Designing a nanobody against the helices of ribosomal protein bS20

A patch made largely of alanine offers a binder little to grip, and when flexible, positively charged side chains lie beside it, the binder must cover a low nonpolar surface while accommodating charge. That was the problem posed by this mostly helical site on small ribosomal subunit protein bS20, from an unclassified member of the Planctomycetota. All structures and binding outcomes described here were computed, not measured.

The target sequence was: MPHTRSAKKRHRQNVRRRARNKPVKTHLKTRVKKFNAAIAAGDAEQAKKQQLLLQKSFDRAVGRRIIHRNQARRKKSAAGLKLNKLLRADAGT

The starting binder, a nanobody of 118 residues, was: EVQLVESGGGLVQAGGSLRLSCAASGSISNYAQMRWYRQAPGKQRELVASILDDGFTAYVDSVKGRFTISRDNAENTLYLQMNSLKPEDTAVYYCWDLVSDSGVRVYWGQGTQVTVSS

Predicted complex (target, then binder):
């Protein structure tokens, strides 16, 4: 049955793809957490460092087609906004 | 304009609990972050706990597992639940708000005294 062999192949490909992608998605979550921790601590220098690492990790994941570029843009934009607010608060004090 | 008023401080024996409140006047629909700081006699003011607008929380290591920061958006109130208090927690506790409305503004409370006796 040719379609049965095709369905079995598609299942094996899906299992392999998920196993490849999960560690990368976990790494992205870790980058967001490290950035948020720096923001919460008020550590502007660490927050700047973590923002660059976050941007690099999300851009690489988009290039590997692990996440959609729109998701990466939203995450990077949200991080930029948080950092800008922290830096403006420090300058105003 | 935002005014912050802390309450809930006092004298408590070691191992006891206190719940601090920070009430904000006016509408704070645009806050970006809220924090608790403390200042012990002869020491510099230090960060104790933070909560971001998305609910992310962070704590200084010395209070992790003992203190819980939270907020009530409906009442515009920030809380600090302090359990298993130690004499080294003795300090004046201040709330701190980062508000993002027409600009970025920082507000400080006047402080509330917490004294933990051994």
């Amino acid at each position: 049955m040719p379609h049965t062999r095709s369905a079995k192949k598609r299942h094996r490909q899906n299992v392999r793809r998920r196993a490849r992608n999960k560690p990368v998605k976990t790494h992205l979550k870790t980058r967001v957490k490290k950035f948020n921790a720096a923001i919460a601590a008020g550590d502007a220098e660490q927050a700047k460092k973590q923002q660059l690492l976050l941007q690099k990790s999300f851009d690489r994941a988009v290039g590997r087609r692990i996440i959609h570029r729109n998701q990466a843009r939203r995450k990077k934009s949200a991080a930029g906004l948080k950092l800008n607010k922290l830096l403006r608060a420090d300058a105003g004090t | 304009e935002v005014q912050l008023v802390e309450s809930g401080g006092g004298l408590v024996q070691a191992g006891g609990s206190l719940r601090l409140s920070c009430a904000a006047s006016g509408s704070i629909s645009n806050y970006a972050q809220m924090r608790w700081y403390r200042q012990a006699p002869g020491k510099q003011r230090e960060l104790v706990a933070s909560i971001l607008d998305d609910g992310f929380t962070a704590y200084v290591d010395s209070v992790k597992g003992r203190f819980t920061i939270s907020r009530d958006n409906a009442e515009n109130t920030l809380y600090l639940q302090m359990n298993s208090l130690k004499p080294e927690d003795t300090a004046v506790y201040y709330c701190w708000d980062l508000v993002s409305d027409s600009g970025v503004r920082v507000y400080w409370g006047q402080g509330t005294q917490v004294t933990v006796s051994s």

Residues are numbered sequentially along each chain, without an antibody numbering scheme. One helical stretch of the target contributed Lys33, Asn36, Ala37, Ile39, Ala40 and Ala41, followed by Gly42 in a loop. Another contributed Lys82, Lys85, Leu86, Arg88 and Ala89. The nanobody met them mainly through its three binding loops, CDR1, CDR2 and CDR3. Each step made one mutation in the working design, meaning the best design up to that point.

The first step put phenylalanine in place of Leu98 in CDR3, and the predicted interaction weakened sharply. Leucine had rested against the target's Lys85 and Ala89, whereas the variant could not be placed on the target with confidence. A rigid aromatic ring may have fitted poorly where a smaller, branched side chain had sat. Leu98 stayed.

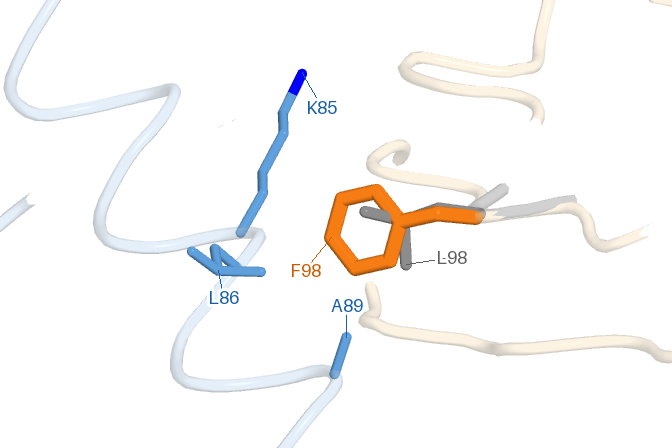
Phenylalanine in place of Leu98 is laid onto the earlier pose near target Lys85, Leu86 and Ala89, with the old side chain gray, the new one orange and the target's residues blue. In every panel, a dashed line is a polar contact in that particular model; the text goes by what most predictions agree on, which may be fewer bonds.

With leucine in place of Val104, also in CDR3, the result was a large loss in predicted binding relative to the working design. Valine had lain against the target's Arg88 and Ala89, and no reliable complex emerged with leucine. Leucine is longer and branches farther from the backbone, so it perhaps lacked the compact shape this position needed. The mutation was dropped.

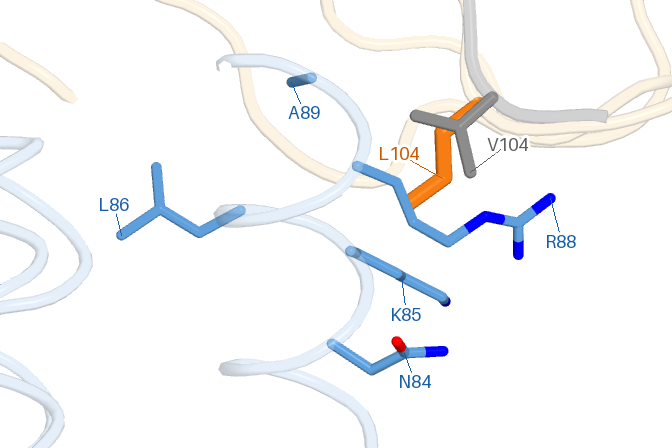
Leucine in place of Val104 is overlaid on the earlier pose beside target Lys85, Arg88 and Ala89.

Leucine in place of Ala32, in CDR1, was predicted to reduce affinity greatly. Alanine had only grazed the target's Lys85, and the variant had no convincing bound arrangement. Extra hydrocarbon may have been a poor neighbor for the charged end of that lysine. The starting sequence remained the working design.

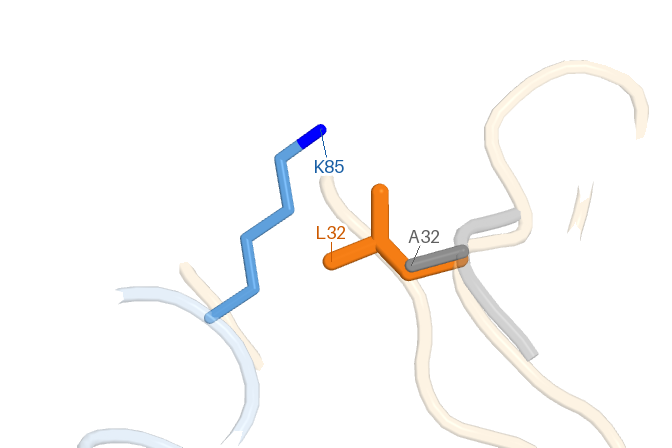
Leucine in place of Ala32 is shown with target Lys85.

Once aspartate was introduced in place of Ala32, the modelled interaction strengthened. Where alanine had scarcely reached the target's Lys85, aspartate lay against it and formed a salt bridge, a close pairing of opposite charges. That pairing probably outweighed the loosening of the binder's Leu98 from target Ala89. Aspartate and leucine have similar branched shapes, so their opposite outcomes pointed to charge as the useful property. Asp32 was carried forward.

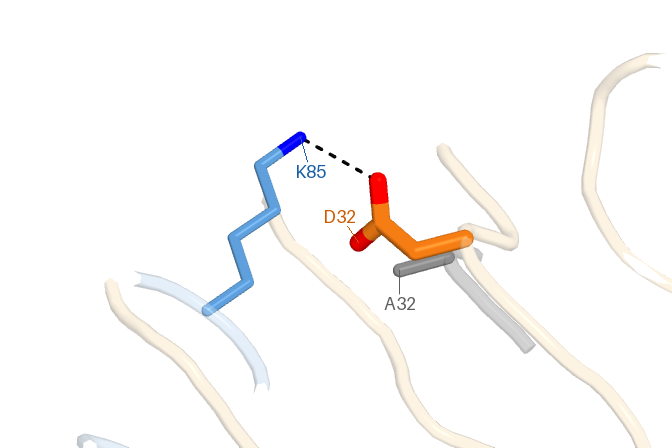
Aspartate in place of Ala32 is shown with target Lys85.

The next step examined alanine in place of Ser100 in CDR3, and computed binding fell far below that of the working design. Serine had contacted the target's Lys85, while the alanine variant gave no trustworthy pose. The mutation removed only a hydroxyl group, which might have supported the loop's shape or its hydration, but the contact alone did not explain so large a loss. Ser100 was retained.

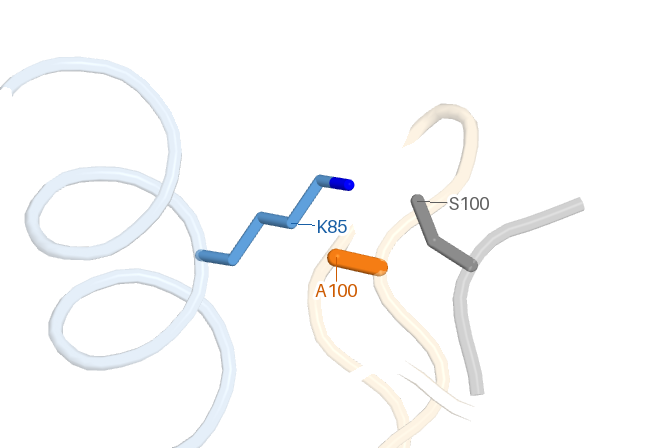
Alanine in place of Ser100 is laid onto the earlier pose next to target Lys85.

Tryptophan in place of Leu52, in CDR2, was a strongly affinity-reducing change in the prediction. Leucine had nestled among the target's Asn36, Ile39 and Ala40, and with tryptophan the binder's position became uncertain. Those target residues span about one helical turn, and the space over them was plausibly too tight for a double ring. The working design kept leucine.

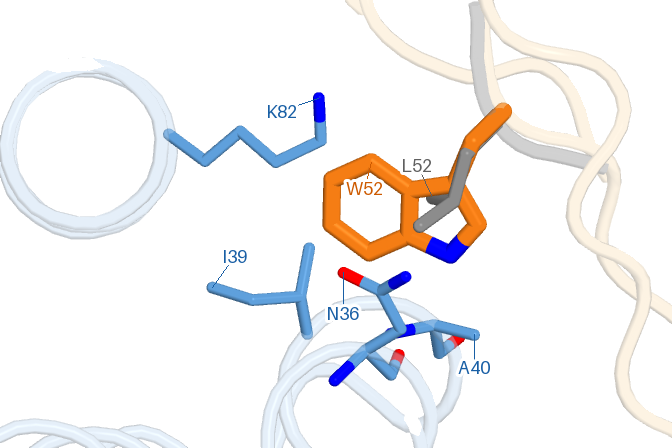
Tryptophan in place of Leu52 is superimposed on the earlier pose with target Asn36, Ile39, Ala40 and Lys82.

When phenylalanine in place of Leu98 was tried again, now alongside Asp32, the predicted interaction once more weakened severely. By then leucine only brushed the target's Lys85 and Ala89, yet its replacement still left no dependable model of the complex. A light contact apparently did not mean there was room for a ring, and the mutation was discarded.

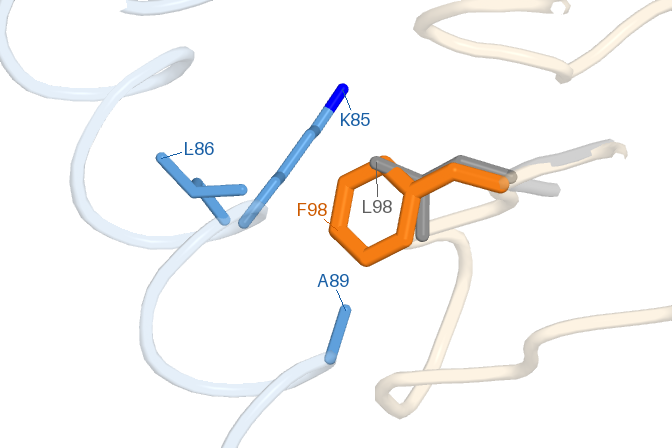
Phenylalanine in place of Leu98 is laid onto the earlier pose beside target Lys85, Leu86 and Ala89.

For serine in place of Asp32, the outcome was a heavy loss in predicted binding. Aspartate had both touched the target's Lys85 and paired with its charge, whereas the serine variant could not be positioned reliably. This suggested that a neutral polar group was no substitute for a carboxylate. The missing salt bridge may not have been the whole story, since the starting design had adopted a pose with alanine here. Asp32 stayed.

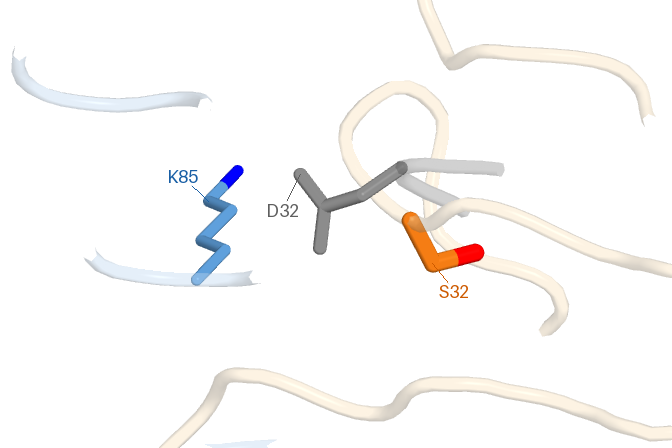
Serine in place of Asp32 is shown with target Lys85.

Methionine in place of Phe56, in CDR2, reduced the computed affinity. The ring had covered the target's Lys33, Asn36, Ala37 and Ala40, and methionine kept these contacts except for Ala40. Elsewhere, the binder's Arg35 lost a hydrogen bond to the backbone of target Ile39, and its Ser50 and Val104 drew away from target Ala40 and Ala89, respectively. New contacts from binder Ala58 to target Ala40 and Ala41, and from binder Trp96 to target Ala89, did not appear to compensate. A flat ring probably covered this shallow surface better than a flexible chain, and Phe56 was kept.

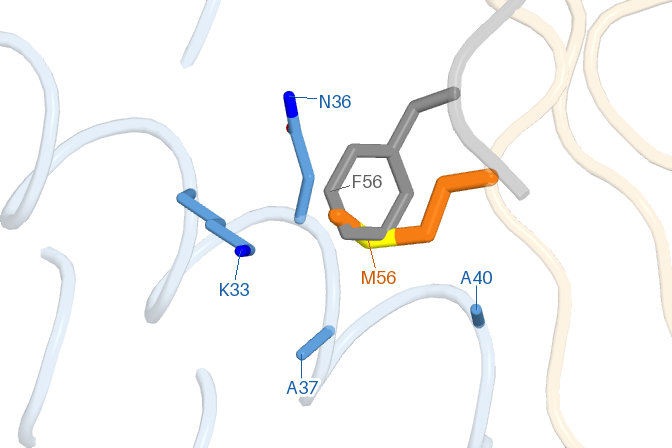
Methionine in place of Phe56 is shown with target Lys33, Asn36, Ala37 and Ala40.

Once tryptophan stood in place of Gln33 in the binder's CDR1, the predicted interaction grew stronger. Glutamine had made a hydrogen bond to the backbone of target Ile39. Tryptophan instead lay against the target's Ile39, Lys82, Lys85 and Leu86, joining both helical stretches. Lysine has a long hydrocarbon stem, so the lysines, isoleucine and leucine likely formed a shared nonpolar bed for the ring. The gain came despite lost contacts from binder Val104 to target Lys85 and from binder Val106 to target Ala89. Trp33 joined Asp32 in the working design.

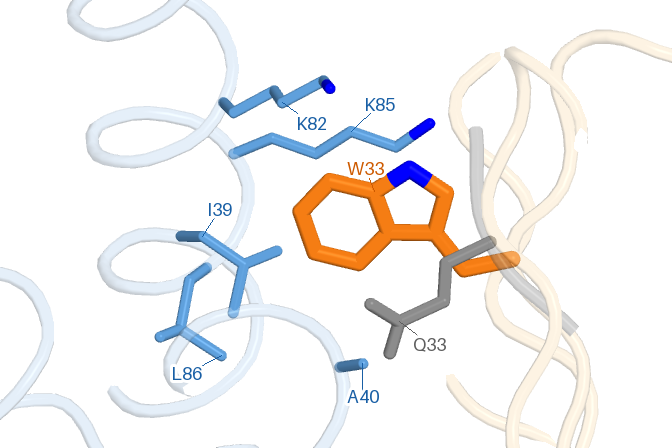
Tryptophan in place of Gln33 is shown with target Ile39, Ala40, Lys82, Lys85 and Leu86.

Phenylalanine in place of Ala58, in CDR2, gave a gain in predicted binding over the working design. Alanine had hardly met the target's Ala40, while phenylalanine settled onto both Ala40 and Ala41. Because target alanines project so little, the binder probably benefited from supplying the bulk itself. The binder's Arg35 gave up hydrogen bonds to the backbone of target Ile39 and Ala40, apparently an affordable cost. Phe58 was carried forward.

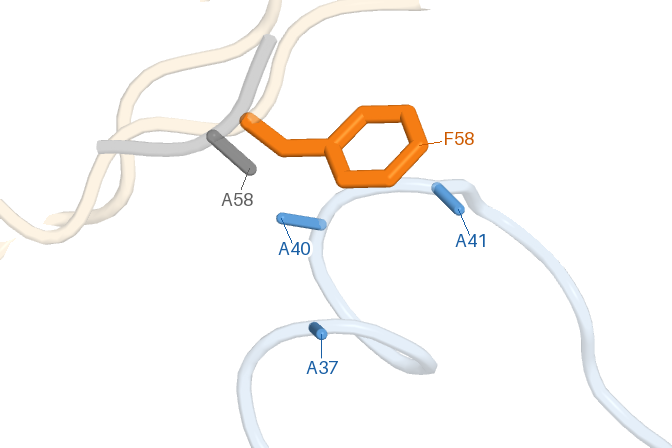
Phenylalanine in place of Ala58 is shown with target Ala37, Ala40 and Ala41.

Phenylalanine in place of Leu52 was predicted to cut affinity steeply. Leucine had still been seated against the target's Asn36, Ile39 and Ala40, and no credible pose was found for the variant. Both aromatic replacements had now fared badly here, which suggested that this position needed leucine's smaller size or aliphatic shape. Leu52 remained.

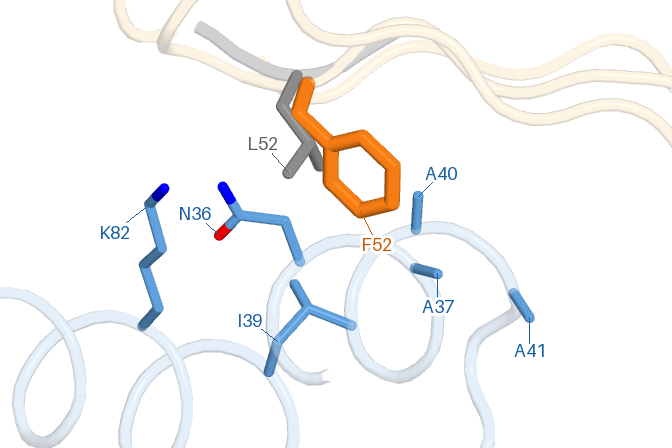
Phenylalanine in place of Leu52 is overlaid on the earlier pose near target Asn36, Ile39, Ala40 and Lys82.

With phenylalanine in place of the binder's Trp33, the modelled interaction persisted essentially unaltered. The smaller ring kept contact with the target's Ile39, Lys82 and Lys85 but no longer reached Leu86. A single aromatic ring therefore seemed to do most of the work, with the contact to target Leu86 dispensable. In the absence of a gain, Trp33 stayed.

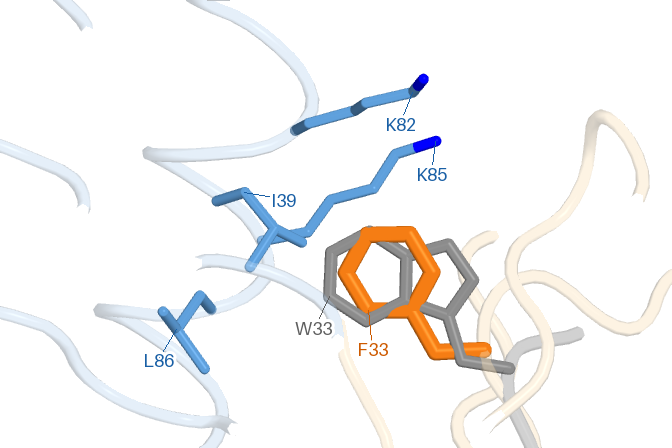
Phenylalanine in place of Trp33 is shown with target Ile39, Lys82, Lys85 and Leu86.

Tyrosine in place of Phe58 left predicted binding about level with the working design. Tyrosine preserved the contacts with the target's Ala40 and Ala41 and also reached Ala37. The ring common to both residues was probably what mattered, since the added hydroxyl and contact brought no clear benefit. Phe58 was retained.

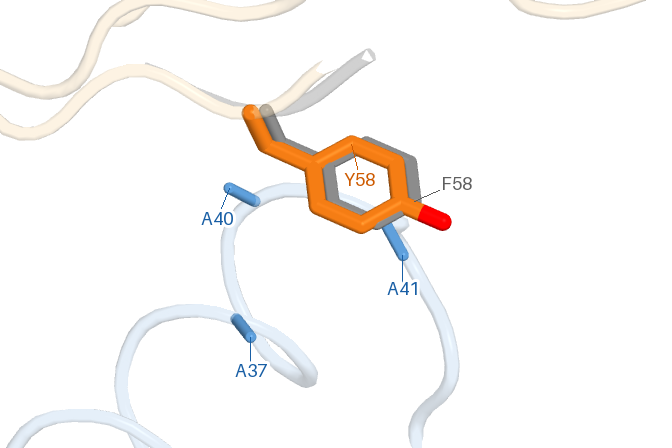
Tyrosine in place of Phe58 is shown with target Ala37, Ala40 and Ala41.

Threonine in place of Val104 was roughly neutral for computed affinity. In this working design valine touched the target's Lys85, Arg88 and Ala89, and threonine held on to Arg88 and Ala89. Threonine is more polar than valine but has nearly the same size and branching. Set beside the earlier loss with leucine, this implied that shape counted for more here than hydrophobicity. Val104 was kept.

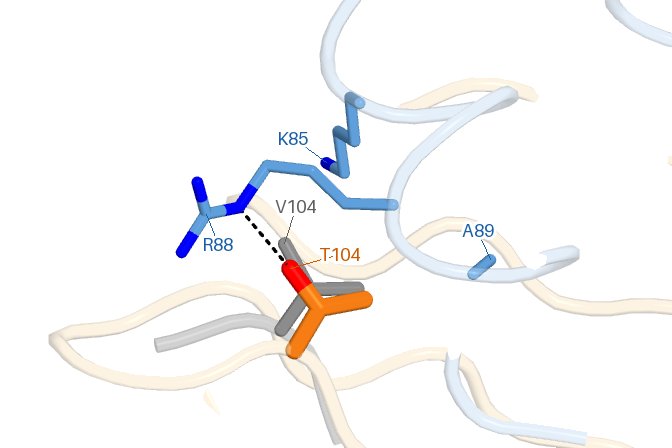
Threonine in place of Val104 is shown with target Lys85, Arg88 and Ala89.

After alanine was introduced in place of Gly103 in CDR3, the predicted interaction remained much the same. Both residues merely skimmed the target's Arg88, so the added methyl group seemed to find little to touch or disturb. The working design kept glycine.

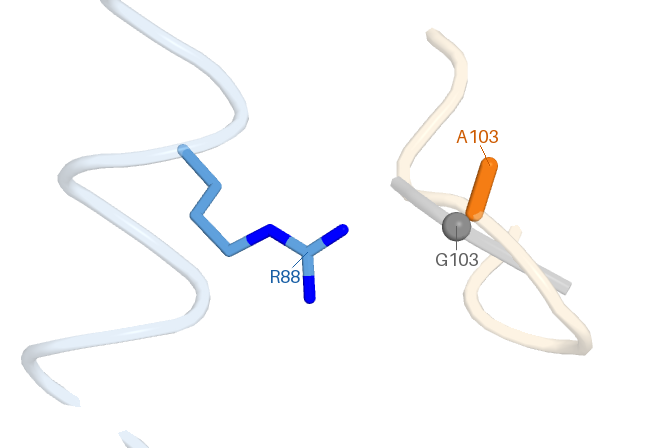
Alanine in place of Gly103 is shown with target Arg88.

The best design overall carried aspartate in place of Ala32, tryptophan in place of Gln33 and phenylalanine in place of Ala58. Its predicted binding was far better than that of the starting nanobody, although its interface was modelled with only moderate confidence.

Its sequence was: EVQLVESGGGLVQAGGSLRLSCAASGSISNYDWMRWYRQAPGKQRELVASILDDGFTFYVDSVKGRFTISRDNAENTLYLQMNSLKPEDTAVYYCWDLVSDSGVRVYWGQGTQVTVSS

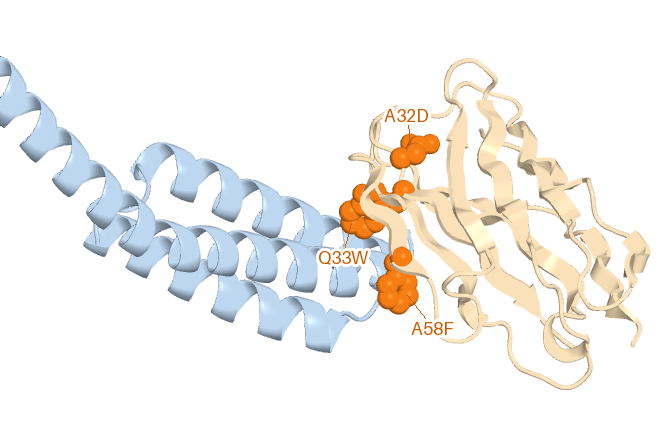
The whole final complex is shown with the target pale blue, the binder pale orange and the side chains that differ from the start as orange spheres.

Taken together, the predictions favored a binder that laid aromatic rings over the target's nonpolar surfaces and met its lysines with acids. On the binder, that meant tryptophan or phenylalanine at position 33 to span the two helical stretches, with phenylalanine at 56 and phenylalanine or tyrosine at 58 over the alanine patch. It also meant aspartate at 32 to pair with target Lys85. The binder's Asp54 paired with target Lys82, its Ser50 hydrogen-bonded to the backbone of target Ala40, and its Leu47 and Val106 touched target Ala41 and Ala89, respectively, though none of these was tested by mutation.

Elsewhere on the binder, the predictions favored restraint: leucine at 52 and 98, serine at 100, valine or threonine at 104, and either glycine or alanine at 103. They argued against aromatic rings at 52 or 98, leucine at 104, leucine or serine at 32, methionine at 56 and alanine at 100.